Q: The target is a CHC2 zinc finger domain-containing protein from Bacteroidaceae: MNIETAKQINLADYLHSLGYSPVKQQGINLWYKSPLREETEASFKVNTERNQWYDFGLGKGGGIIELAAHLYATDHVPYLLERIAEQTPHVHPVSFFYGTHALPISIC

The starting binder is a nanobody: EVQLVESGGGLVQAGGSLRLSCVASGITDSDSAMAWYRQPPGNERDWVATIFGRDIILADSVKGRFTVSRDNAKNTLYLQMNSLEPEDTATYYCWDEEYRIWGQGTLVTVSS

Where do they meet?

A: The site spans target strands bearing K24, Q26, N29, W31, K45 and Y54, and loops bearing T40 to S43, R50 and F56. Binder A33, A35, W47 and T50 surround target F56, whose backbone hydrogen-bonds to binder Y37. Numbering is sequential along each chain, rather than by an antibody scheme. All structures and effects of swaps here are computed, not measured.

Q: What about the binder swaps F52D, I57R, E97D and R100K? In CDR2, F52 and I57 lie against target W31; in CDR3, E97 pairs with target K45 and R100 hydrogen-bonds to target Q52.

A: They are predicted to be very damaging. No reliable pose emerges, though losing two hydrophobic contacts with target W31 may contribute.

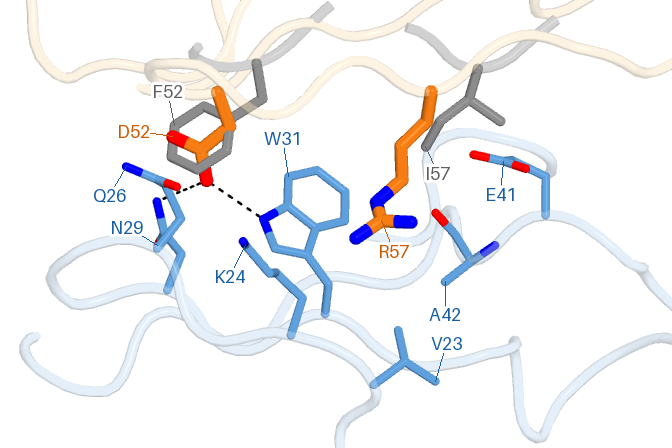
I57R and F52D near target Q26, W31 and E41, with old side chains gray, new ones orange and target residues blue. Dashes in these pictures mark polar contacts in a single prediction; the text follows the consensus of the predictions, so the two can differ.

Q: And F52D, G53P, D55E and R100G? D55 forms a salt bridge with target K24, while G53 has no stable contact.

A: This candidate is expected to reduce affinity. Its placement is uncertain; proline might distort the CDR2 turn.

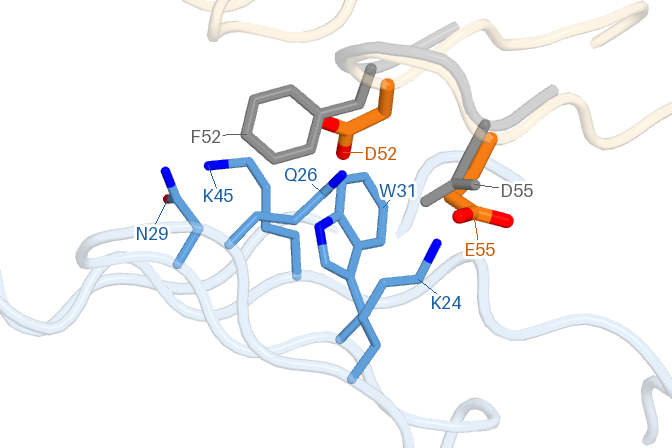
F52D and D55E overlaid on the parent's pose, near target K24, Q26 and W31.

Q: What of D31M, F52W, E97R and E98T? F52 and E97 hold the contacts already described, E98 grazes target R50, and D31 has no steady partner.

A: The set is predicted to be very harmful, with no dependable pose. Arginine at 97 would plausibly repel target K45.

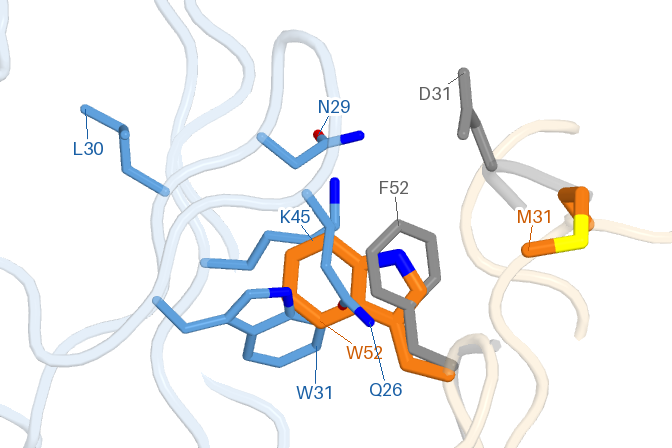
F52W and D31M overlaid on the parent's pose, near target N29 and W31.

Q: How do A33I, I57K, E97D and R100L fare? A33, in CDR1, rests on target F56, and I57 on target W31 and E41.

A: Expected affinity falls sharply. The binding geometry is unresolved, but this again puts a charge at 57, beside an aromatic ring.

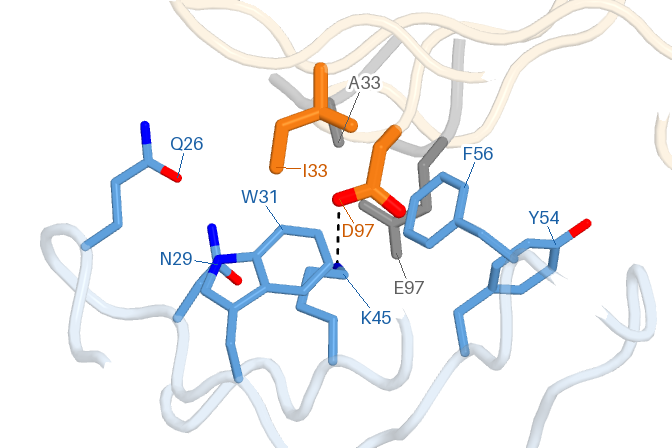
E97D and A33I near target K45, Y54 and F56.

Q: Suppose A33V, F52D, D55Y and I57M come together? The old residues touch target F56 and the patch around K24, Q26, N29 and W31.

A: They are predicted to be advantageous, and this becomes the parent. V33 reaches target W31 as well as F56, D52 hydrogen-bonds to target N29 and W31, and Y55 and M57 both lie against that tryptophan. Enclosing it probably outweighs the lost salt bridge to target K24. F52D also appeared in losing candidates, so its company matters.

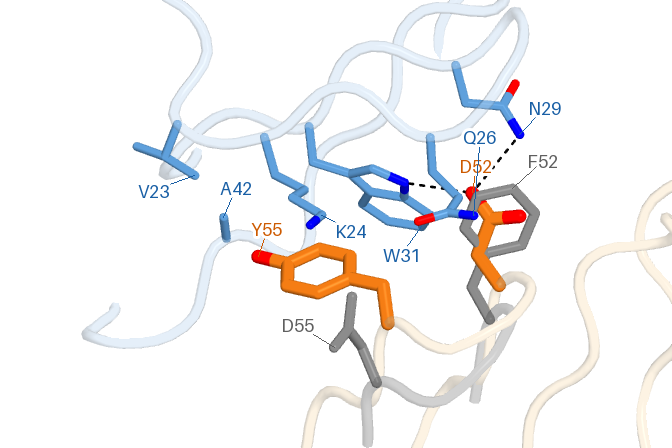
F52D and D55Y beside target K24, N29 and W31.

Q: What about T28I, D29I, D31N and Y55L? The three CDR1 residues lack steady contacts; Y55 leans on target K24 and W31.

A: These are expected to enhance affinity and are carried forward. L55 sits against target K24 and Q26, and binder T50, M57 and D60 gain packing contacts. CDR1 still makes no steady contact at the swapped positions, so the source of the gain is unclear.

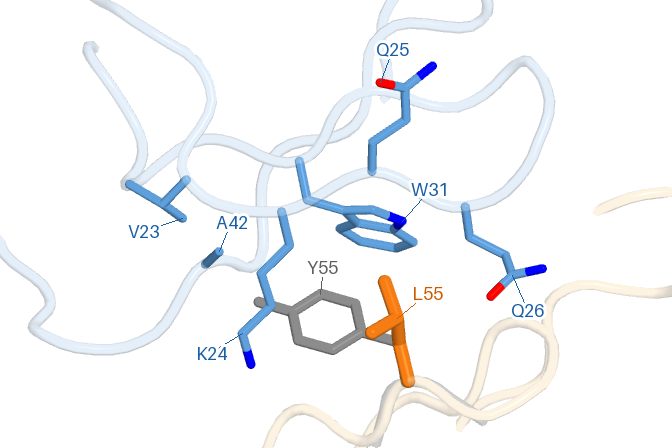
Y55L near target K24, Q26 and W31.

Q: And V33P, I56D, L58G and E97D? V33 nestles against target W31, K45 and F56, I56 and L58 brush target E41, and E97 pairs with target K45.

A: The combination is predicted to be harmful. D97 keeps the salt bridge, but P33 only skims its neighbors and binder W95 loses target F56, suggesting looser packing.

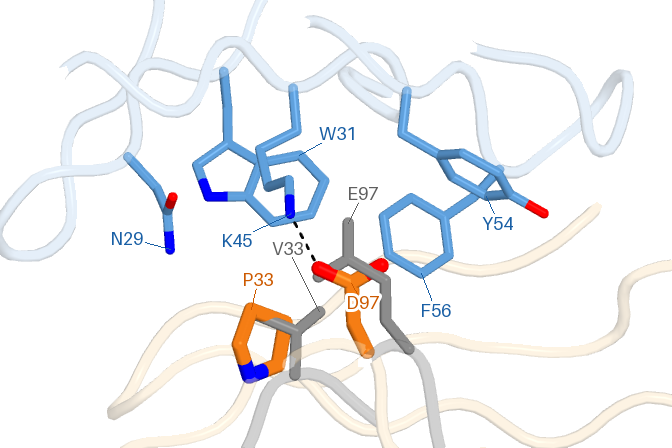
V33P and E97D near target W31, K45 and F56.

Q: How about D52E, R54N, L58Q and E97P? D52 and E97 make the polar bonds just described; R54 and L58 graze target Q26 and E41, respectively.

A: A large drop in affinity is expected. E52 retains the hydrogen bonds, but P97 cannot pair with target K45, and binder W95 slips off target F56. Those losses may contribute.

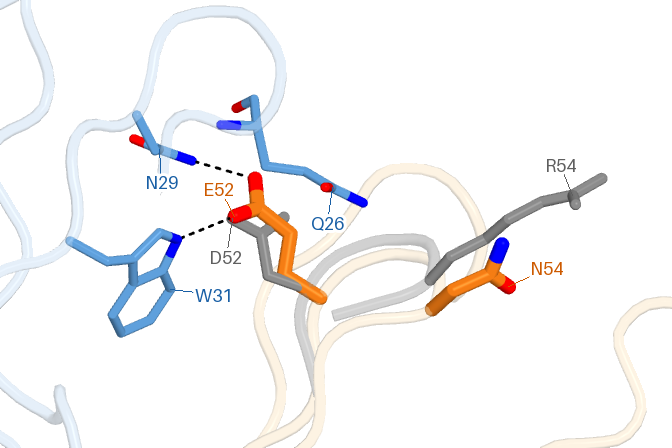
D52E and R54N near target Q26, N29 and W31.

Q: What if the swaps are conservative: V33I, D52E, L58I and E97D? The old residues chiefly meet target W31, K45 and F56, with L58 at the fringe.

A: They are predicted to be severely damaging. The new side chains keep their partners, yet binder E98 loses a salt bridge to target R50, and T50 and L55 each shed a contact. Small size changes may shift a snug fit.

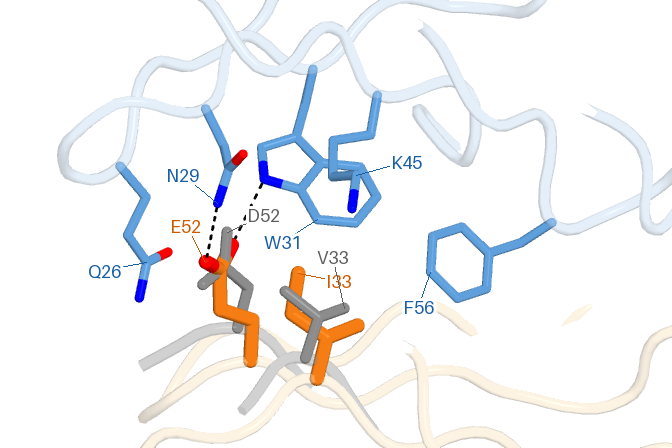
D52E and V33I near target N29, W31 and F56.

Q: And G53N, W95F and E98R? G53 brushes target Q26, W95 lies on target Y54 and F56, and E98 pairs with target R50.

A: This candidate is predicted to be very harmful and has no trustworthy pose. Shrinking the ring at 95 and facing target R50 with another arginine are both plausible costs.

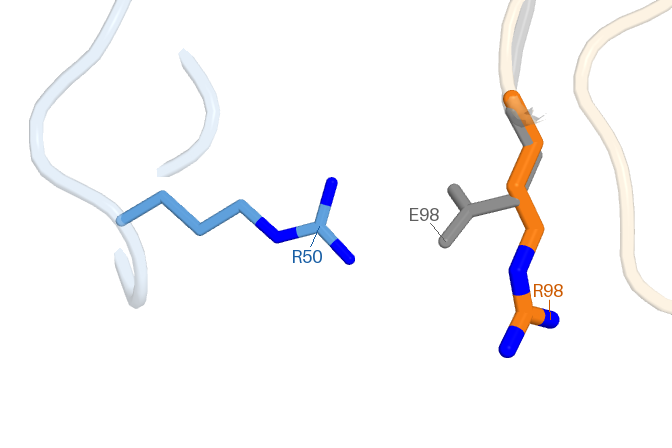
E98R overlaid on the parent's pose, near target R50.

Q: What of V33F, G53S and R100F? V33 sits between target W31 and F56, G53 skims target Q26, and R100 touches target Y54.

A: They are expected to reduce affinity greatly. No firm pose results; phenylalanine may be too bulky for position 33.

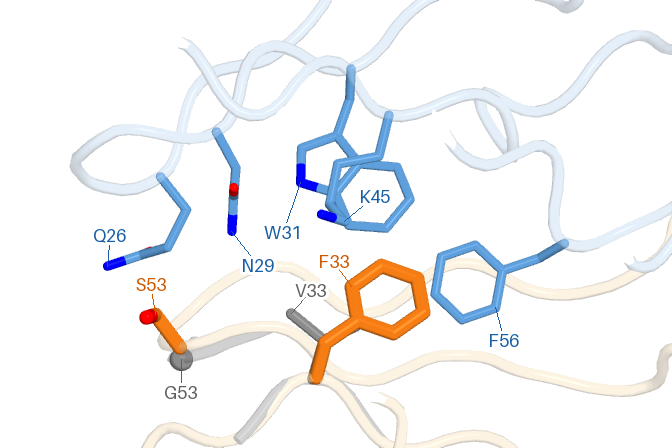
V33F and G53S overlaid on the parent's pose, near target Q26, W31 and F56.

Q: How do D52N, E97D, E98D and R100S do? The old residues engage target N29 and W31, K45, R50, and Y54, respectively.

A: The predicted damage is large, and the pose is uncertain. Shorter acids might struggle to reach both positive target residues at once.

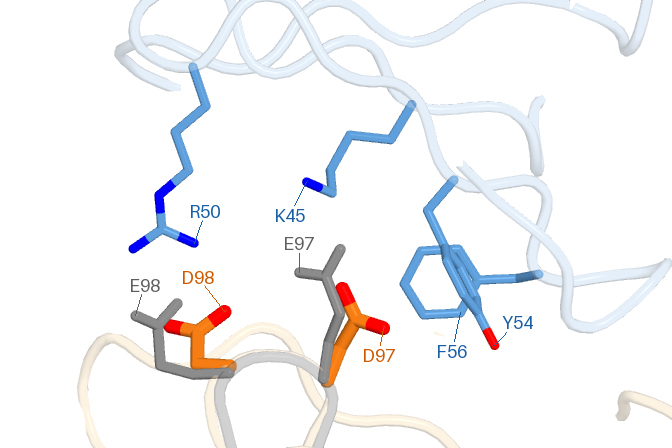
E97D and E98D overlaid on the parent's pose, near target K45 and R50.

Q: And L55Y, I56T, L58K and E97Y? L55 touches target K24 and Q26, I56 and L58 graze target E41, and E97 pairs with target K45.

A: The swaps are predicted to be helpful, giving a new parent. Y55 regains target W31, T56 stays peripheral, and K58 makes a backbone hydrogen bond with target E41. Y97 lies against target K45, Y54 and F56, suggesting that aromatic packing can stand in for the salt bridge.

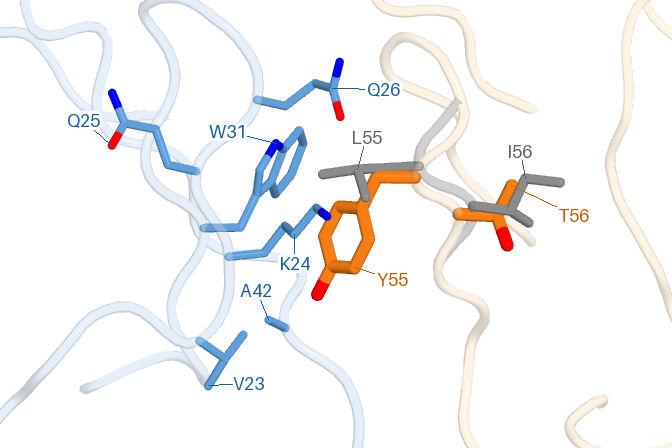
L55Y and I56T near target K24, W31 and A42.

Q: What about V33K, A35H, D52E and Y55K? V33 and A35 touch target F56, while D52 and Y55 flank target W31.

A: They are predicted to be highly damaging, with no credible pose. Larger polar residues could crowd target F56, and both lysines would approach the target's own, K45 and K24.

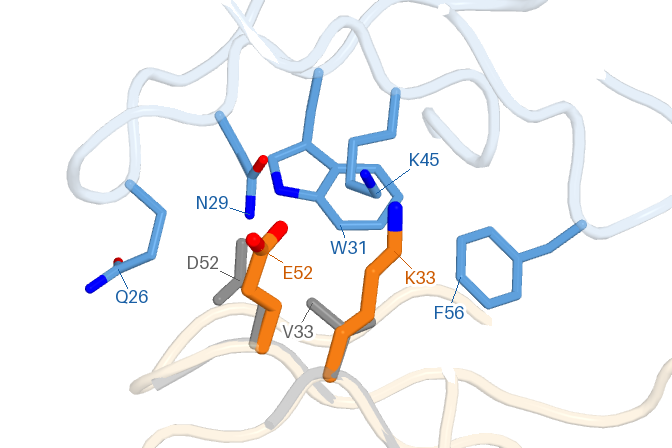
V33K and D52E overlaid on the parent's pose, near target W31, K45 and F56.

Q: And V33L, D52Q, M57I and Y97W? The first three positions surround target W31; Y97 covers target K45, Y54 and F56.

A: Affinity is expected to drop steeply. The pose is unresolved, though added bulk at 33, 52 and 97 may not fit.

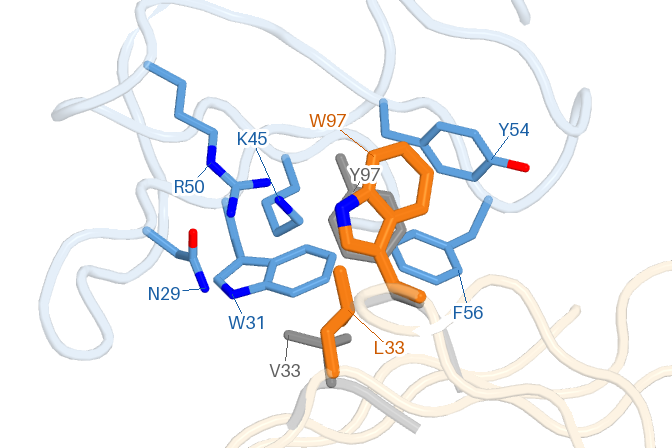
Y97W and V33L overlaid on the parent's pose, near target W31, Y54 and F56.

Q: What of M34L, R54G and R100H? R54 just reaches target Q26, and the others have no stable partner.

A: This candidate is predicted to be advantageous and becomes the parent. The swapped positions gain no contacts, so the interface offers no explanation. Glycine might ease the CDR2 turn.

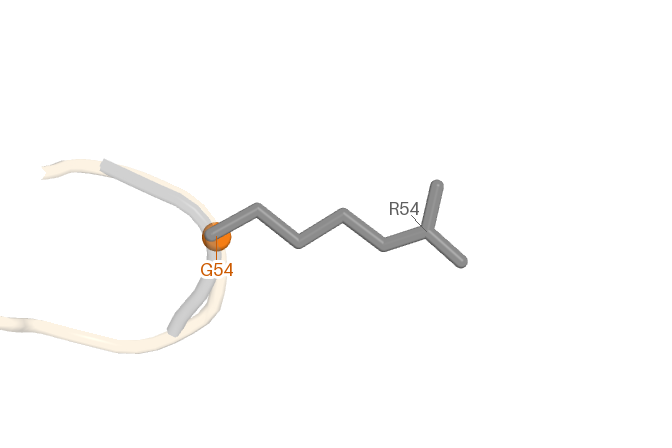
R54G, with no target residue close enough to be drawn.

Q: How about T50L, D52E and Y55I? T50 touches target F56, D52 bonds to target N29 and W31, and Y55 spans target K24, Q26 and W31.

A: They are predicted to be very harmful. L50 gains target W31, but I55 loses it, and binder M57 leaves target S43. E52 keeps its hydrogen bonds, yet every candidate carrying it fares badly, hinting that the extra length displaces CDR2.

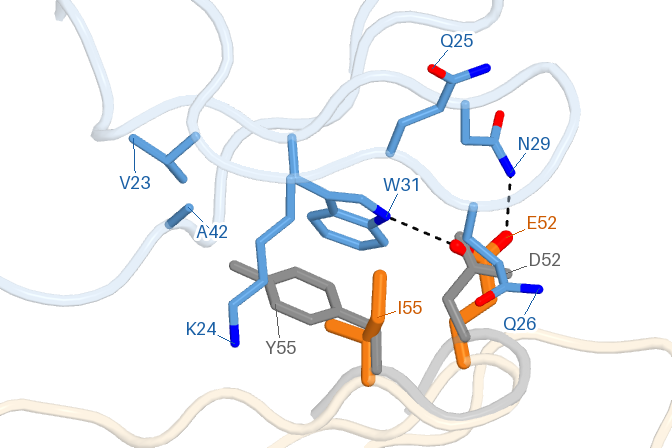
D52E and Y55I near target K24, N29 and W31.

Q: Which design is best overall?

A: The parent formed by M34L, R54G and R100H, with far better predicted binding than the start: EVQLVESGGGLVQAGGSLRLSCVASGIIISNSVLAWYRQPPGNERDWVATIDGGYTMKADSVKGRFTVSRDNAKNTLYLQMNSLEPEDTATYYCWDYEYHIWGQGTLVTVSS

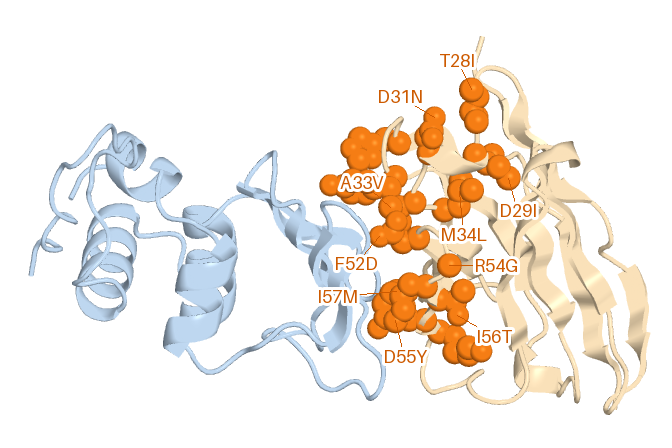
The final complex, with the target pale blue, the binder pale orange and side chains that differ from the start as orange spheres.

Q: What does this target want from a binder?

A: The predictions favor close packing around target W31 and F56. On the binder, that means compact V33, A35 and T50, aromatic W47, W95 and Y97, and Y37 bonding to the target backbone. Target W31 suits a short hydrogen-bonding D52, flexible M57, and tyrosine or leucine at 55. At the edges, binder D60 bonds to target T40, K58 and K63 to target E41, and acidic E98 pairs with target R50.

The predictions disfavor candidates with residues larger than valine at 33, replacements for aspartate at 52, positive charges at 57, 97 or 98, and aspartate at 97. Because swaps always come in groups, these are patterns rather than isolated effects.